Side-chain swaps in a minibinder against an integrase

The target is an integrase from Enterobacteriaceae.

Target sequence: MNNPTTGYLPLADEDYKMMAYISSLKGLLKPFKGKGEFELLENNARQVREMMEPLMRQLIQSAKNYPVRQLPLIFTIGPAPSGANFLRWRNQQNNKTGTPAFCHLIGDPKVPRRARDTLLEIERDRIVFNMQMSVLTFIIRQARECQEKMEQVEKLHRGQHPPEEND

Starting binder sequence: MSDESLREYERVIREYEERGYTPYFAKLYQGKDSRGRSVYQAFVFFTNKDGGIVARRFFEFYFDDN

A model of the two together, with the target as the first chain:
């Protein structure tokens, strides 16, 4: 369809493919044999999380003109101390956030059907994007913690008994 | 160490940067293939100054670790 008058550009299949490389069980359920494999997992997950920044900006910018501009809603990025960034709603009239910010609009017959359909599309992307951000952030934390534990154990083992040279 | 896909990856990034676009990229290690080569997949988004994505590129390249 060559009619971009609505303005909203949903997540593309290629975007989901990128996220799937980290969020799939293939990358998580494998033999981890040392600190280095956890370092690689952390590095990969951090790279994907950073790639999600331009996705967030595109979603926000494409939603800005329709329907968000015509409704008392702000669609924005909410950073977290963990390093995650989440897509969130804020309602300028009632100061509610999240689902409570928009839920009365998506079923309101005074809101045009096309706007309600677009809100649904945006909310589907927000739910999936935020879930992937949460998963990625958890993976980063776990990989980091496992690195630290593996390093500590390997140092203790090496420091006690490294009879290496004349064997 | 010369991989045509890696050279193409570097060339494409340079071309877009010269046009004033900002790349966002990840190189994701995928493990080893059946021949023991390390496999990487790279995803690249190129953005304009407004933050819009103008292009998406995907590359796969292989390294012998020996």
């Amino acid at each position: 369809m060559n009619n971009p008058t609505t303005g909203y550009l949903p997540l593309a299949d290629e975007d989901y493919k990128m996220m799937a490389y980290i969020s799939s069980l293939k990358g998580l359920l494998k033999p981890f044999k040392g600190k280095g494999e956890f370092e690689l997992l952390e590095n990969n997950a951090r790279q994907v999380r950073e790639m999600m920044e331009p996705l967030m900006r595109q979603l926000i910018q494409s939603a800005k003109n329709y329907p968000v501009r015509q409704l008392p809603l702000i669609f924005t990025i909410g950073p977290a101390p963990s390093g995650a960034n989440f897509l969130r709603w804020r309602n300028q009239q009632n100061n509610k956030t999240g689902t409570p910010a928009f839920c009365h609009l998506i079923g309101d017959p005074k809101v045009p059907r096309r706007a309600r359909d677009t809100l649904l599309e945006i909310e589907r992307d927000r739910i999936v994007f935020n879930m992937q951000m949460s998963v990625l952030t958890f993976i980063i934390r776990q990989a980091r913690e496992c690195q630290e534990k593996m390093e500590q154990v390997e140092k203790l083992h090496r420091g006690q008994h490294p009879p290496e040279e004349n064997d | 160490m010369s991989d045509e896909s890696l050279r193409e990856y570097e060339r494409v990034i340079r071309e877009y940067e010269e046009r004033g676009y900002t790349p966002y990229f990840a190189k994701l290690y995928q493990g080893k293939d059946s021949r023991g080569r390390s496999v990487y997949q790279a995803f690249v988004f190129f953005t304009n100054k407004d933050g819009g994505i103008v292009a998406r590129r995907f590359f796969e390249f292989y390294f012998d670790d020996n």

All structures and outcomes here are computed predictions, not measurements.

The first variant, L28Y, is predicted to bind worse than the starting design. In the binder's first strand, L28 rests against the target's Y21, N44 and V48, and with tyrosine there the binder cannot be placed reliably. One possible reason is that tyrosine pushes a hydroxyl into a partly hydrophobic site without finding it a hydrogen-bond partner. The starting design remains the current lead.

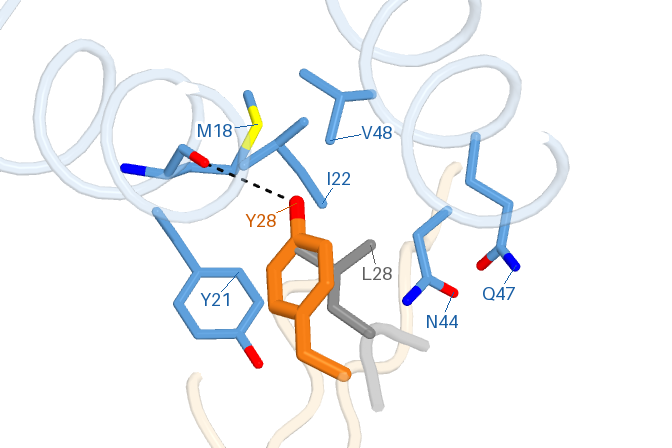
L28Y near target Y21, N44 and V48, with the old side chain in gray, the new one in orange and target residues in blue. Only one of the repeated predictions is pictured each time, with dashes for its possible hydrogen bonds; the text counts only contacts that most of the models share.

I53Y, in a binder loop, scores below the current lead. The isoleucine nestles against target P54, L55 and Q58, and its backbone hydrogen bonds to that glutamine. The variant has no dependable docking geometry, so we can only infer that a long, flat ring fits poorly where a compact, branched side chain sat.

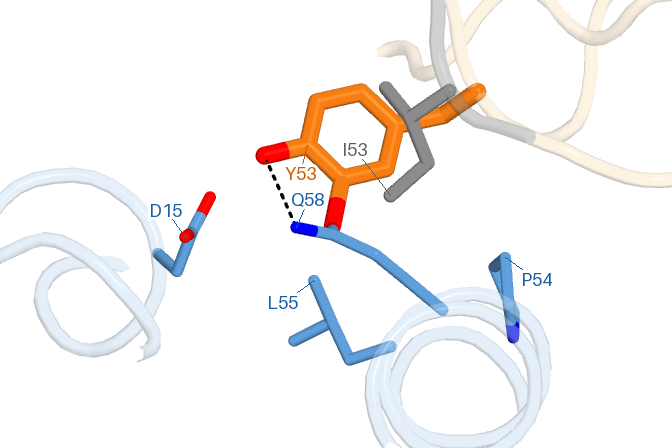
The I53Y swap beside target P54, L55 and Q58.

F25D is computed to be unfavorable. This first-strand phenylalanine only grazes target M51, so lost contact hardly explains why the whole binding arrangement becomes uncertain. The cost may lie within the binder, since aspartate is a poor strand former and cannot replace any hydrophobic support the ring gives the fold.

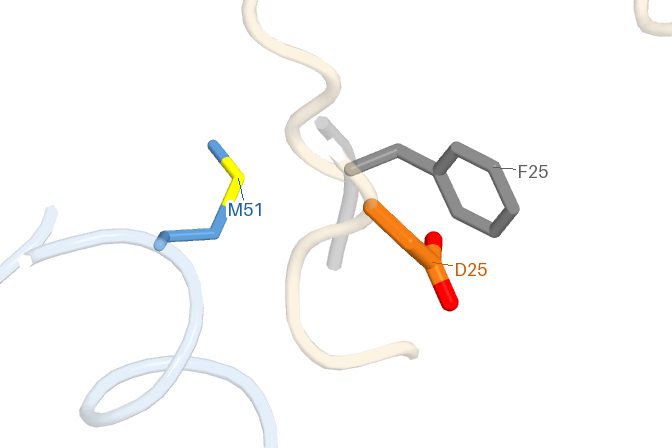
F25D overlaid on the current lead's pose, with target M51.

In the second strand, F43P is predicted to destabilize the complex. Binder F43 lies against target M18 and Y21, a flexible hydrophobic side chain and an aromatic one, both natural partners for a phenyl ring. The proline variant yields no trustworthy placement. Proline removes both the aromatic ring and the backbone NH used in strand pairing, and either loss could matter.

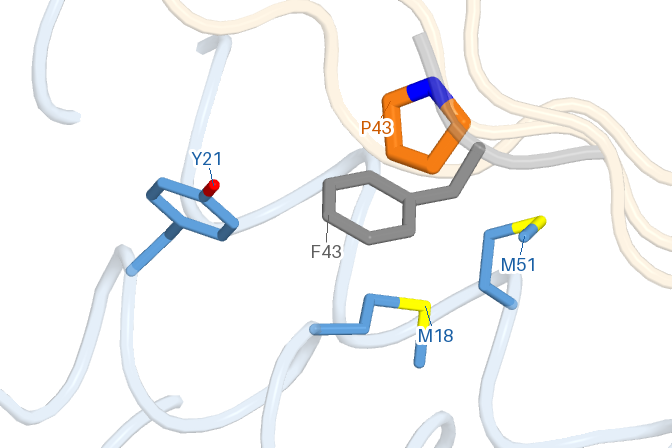
F43P superimposed on the current lead's pose, near target M18, Y21 and M51.

A26Q scores below the current lead. The alanine's methyl group sits against target Q47, right beside the backbone hydrogen bond that binder K27 makes to the same residue. With glutamine, the position of the binder is left in doubt. The first strand runs close to the target helix here, and there may be too little room for a longer side chain.

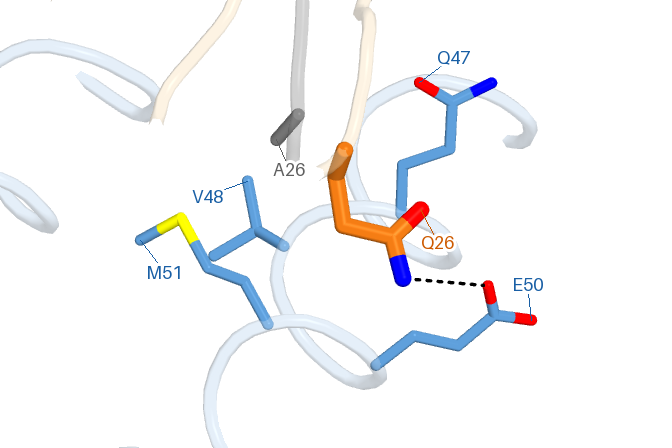
A26Q facing target Q47, V48, E50 and M51.

L28F scores about level with the current lead, so leucine stays. The phenylalanine keeps the contacts with target N44 and V48 and trades the one with Y21 for I22. The site therefore seems able to hold an aromatic ring, though it gains nothing by doing so. That makes the hydroxyl, more than bulk, the likely trouble with L28Y.

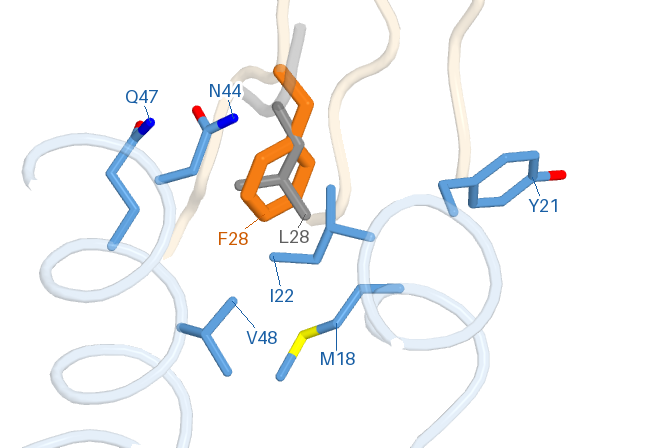
L28F among target Y21, I22, N44 and V48.

With F43L, the design is predicted to bind worse. Where phenylalanine met target M18 and Y21, leucine gives no well-defined complex. This is more informative than the proline swap, because leucine is hydrophobic and keeps an ordinary backbone. It suggests that the position needs the reach and flat face of the ring as well as its greasiness.

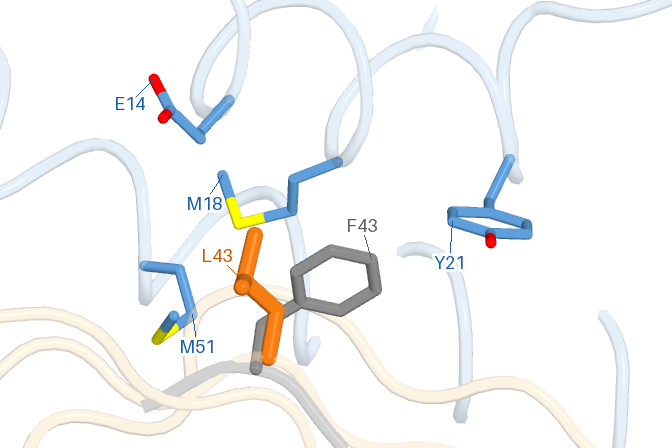
F43L laid onto the current lead's pose, with target E14, M18, Y21 and M51.

Y24L, in the first strand, is computed to be unfavorable. Binder Y24 leans on target P54, a familiar pairing in which an aromatic face covers a proline ring. The leucine variant's placement is too uncertain to read contacts from, but a shorter aliphatic side chain plausibly covers that proline less well.

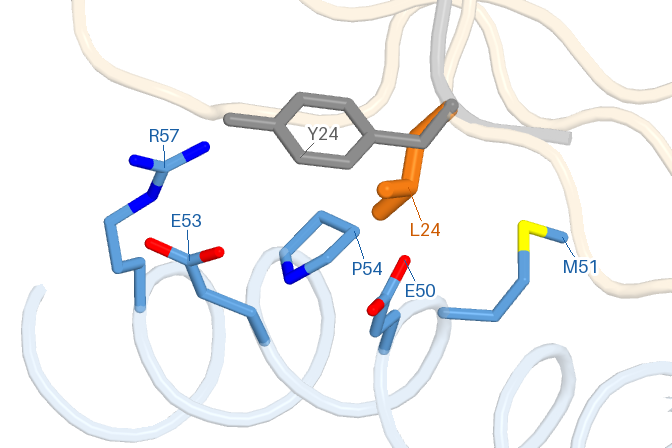
Y24L overlaid on the current lead's pose, near target E50, E53, P54 and R57.

A26E is predicted to destabilize the complex. The small contact between alanine and target Q47 gives way to an unresolved binding arrangement. Glutamate is about the size of glutamine and adds a charge that is costly to shield from water. Since the neutral glutamine also fares badly, poor fit is a simpler explanation than charge alone.

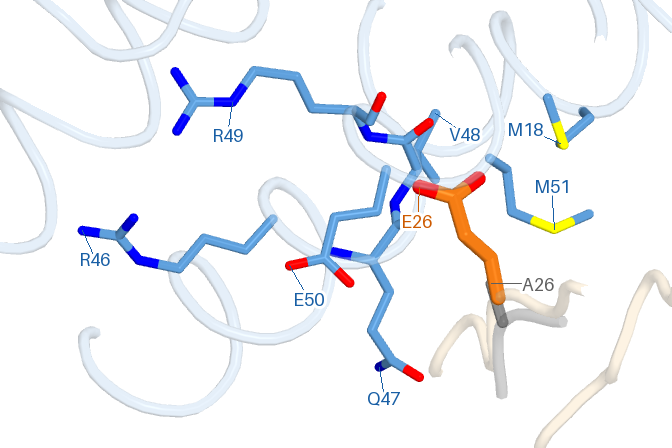
A26E superimposed on the current lead's pose, with target Q47, V48, E50 and M51.

In the third strand, R56K leaves predicted binding essentially unchanged. Arginine forms a salt bridge with target D15, and lysine forms one too. A positive charge on a long, flexible side chain appears to be enough, whichever group carries it. The current lead keeps its arginine.

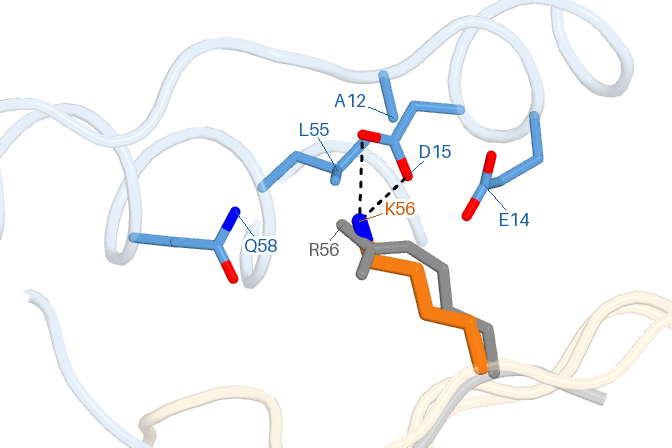
R56K beside target A12, E14 and D15.

The A26G variant scores below the current lead. Glycine removes the methyl group that meets target Q47, and the binder no longer settles into a reliable position. Crowding cannot be the cause this time, so the lost contact or a more flexible strand is more likely. Alanine may supply just enough side chain to fill a shallow space.

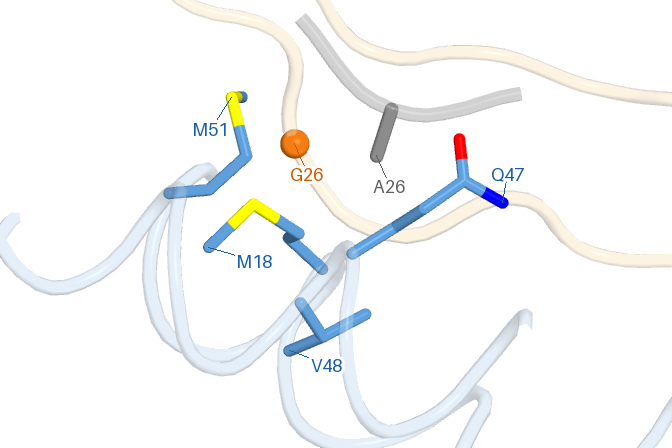
A26G laid onto the current lead's pose, near target M18, Q47, V48 and M51.

At the same position, A26W is predicted to bind worse. The largest side chain replaces the methyl against target Q47, and no credible docking emerges. Hydrophobic bulk evidently serves no better than polar length. Taken together, the four swaps at binder position 26 suggest a close fit that tolerates neither a much larger side chain nor the absence of one.

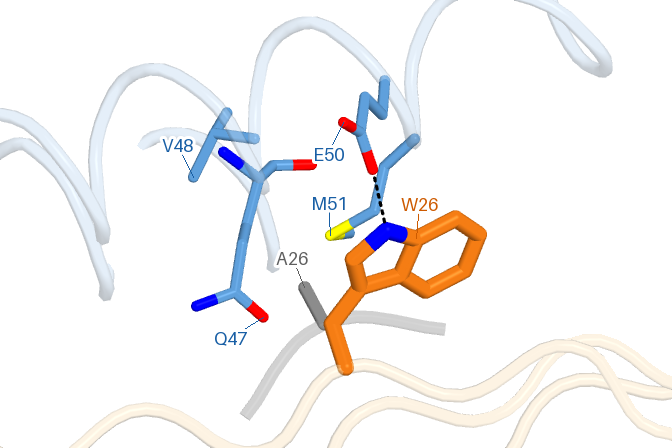
A26W facing target Q47, V48, E50 and M51.

F58Q, in the binder's third strand, scores far above the current lead and takes its place. The phenylalanine makes only glancing contact with target Y21, and the glutamine just brushes target K17 and Y21. These contacts do not explain so large a gain. A polar side chain may be more comfortable at this rim of the interface, or removing the ring may let its neighbours sit better, but both ideas are conjecture.

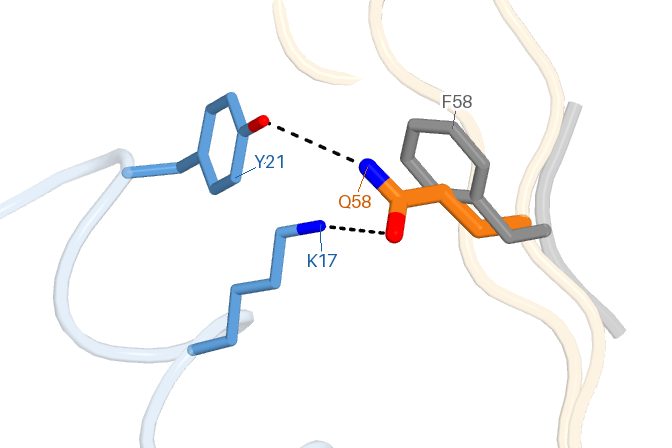
F58Q next to target K17 and Y21.

On the F58Q background, F43E is predicted to bind far worse. The ring that contacts target M18 and Y21 is gone, and the binder cannot be positioned with any certainty. A carboxylate would have to shed water to lie against this hydrophobic surface, probably adding a penalty to the loss of the ring. Proline, leucine and glutamate all point to keeping phenylalanine.

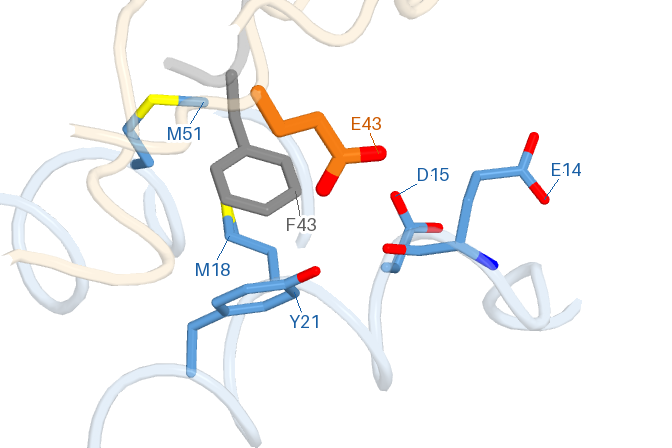
F43E overlaid on the current lead's pose, with target E14, D15, M18 and Y21.

The loop swap G52L is predicted to stabilize the complex. Glycine scarcely reaches the target's Q58, whereas leucine lies against both Q58 and Q61 of that helix. Glutamines have polar tips, but their methylene groups offer a surface that a hydrophobic side chain can cover. The gain probably comes from extending the patch held by neighbouring binder I53. G52L joins F58Q in the current lead.

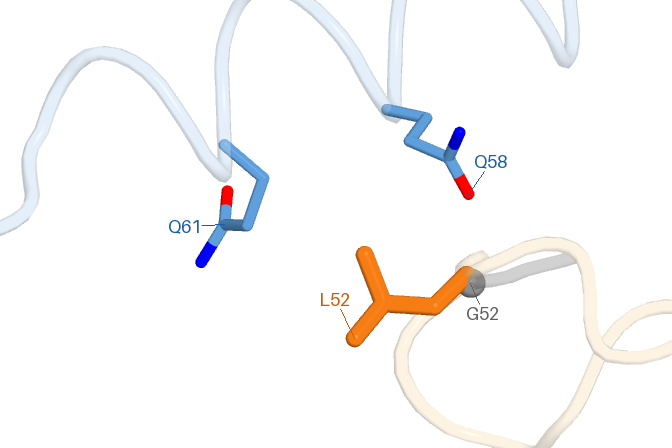
G52L alongside target Q58 and Q61.

K27S is computed to be roughly neutral. Both lysine and serine at this first-strand position hydrogen bond to target Q47 through the backbone, which presumably explains why losing the side chain's length and charge matters so little. The swap is not carried forward.

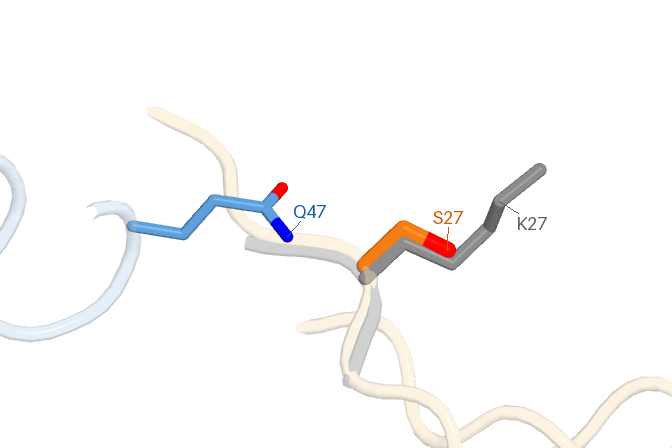
K27S beside target Q47.

F45Y, in the second strand, is predicted to bind better than the current lead and is kept. The phenylalanine sits among target M18, M51 and L55. Tyrosine retains those contacts and also reaches target D15, touching it and forming a hydrogen bond. That bond is the likely source of the gain, because the ring goes on doing its hydrophobic work while the hydroxyl finds a polar partner, something the tyrosine at binder position 28 may have lacked.

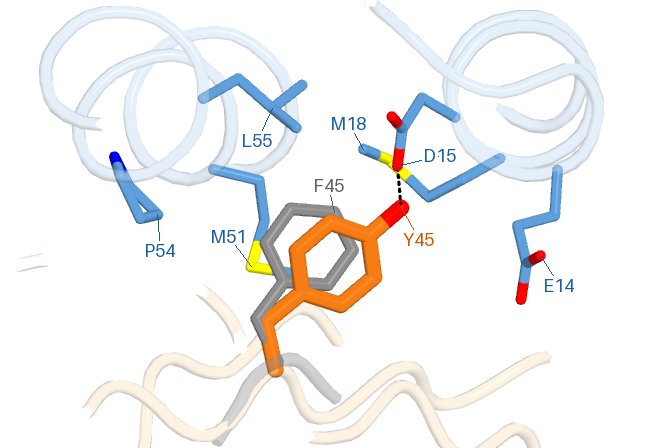
F45Y among target D15, M18, M51 and L55.

The best design of the series is F45Y/G52L/F58Q, which scores far above the start and has a confidently predicted interface.

Final binder sequence: MSDESLREYERVIREYEERGYTPYFAKLYQGKDSRGRSVYQAFVYFTNKDGLIVARRQFEFYFDDN

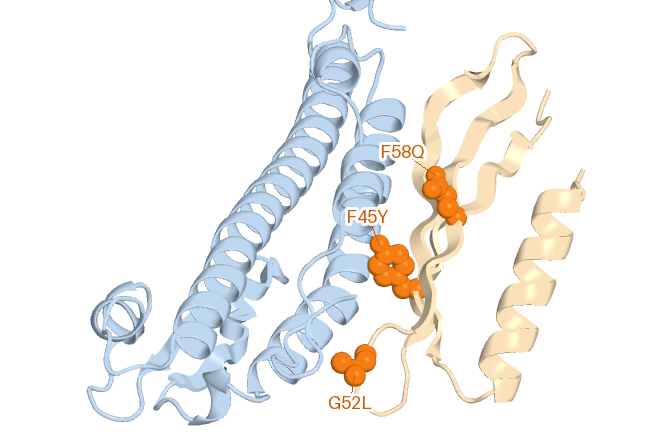
The whole final complex, with the target in pale blue, the binder in pale orange and the side chains that differ from the start as orange spheres.

For this target, the predictions favor a binder that lays its strands against the target's helices and covers the hydrophobic surface around target M18, Y21, V48, M51, P54 and L55 with closely fitting side chains. At the centre, that means phenylalanine at binder position 43 and tyrosine at 45, where the hydroxyl can reach target D15. Along the binder's first strand, they favor tyrosine at 24, alanine at 26, and leucine or phenylalanine at 28. Binder positions 27 and 29 hydrogen bond through their backbones to target Q47 and N44 respectively, and 27 accepts either lysine or serine. Binder Q30 and Q41 also contact target Y21, though no variant tests them.

Toward the edges, the predictions favor branched hydrophobic side chains in the binder loop, leucine at 52 and isoleucine at 53, against the target helix from P54 to Q61. Either arginine or lysine at binder position 56 pairs with target D15, and glutamine is much preferred to phenylalanine at binder position 58. They disfavor giving up the binder's rings at 24, 25 or 43, putting glycine or a large side chain at 26, and placing tyrosine at 28 or 53.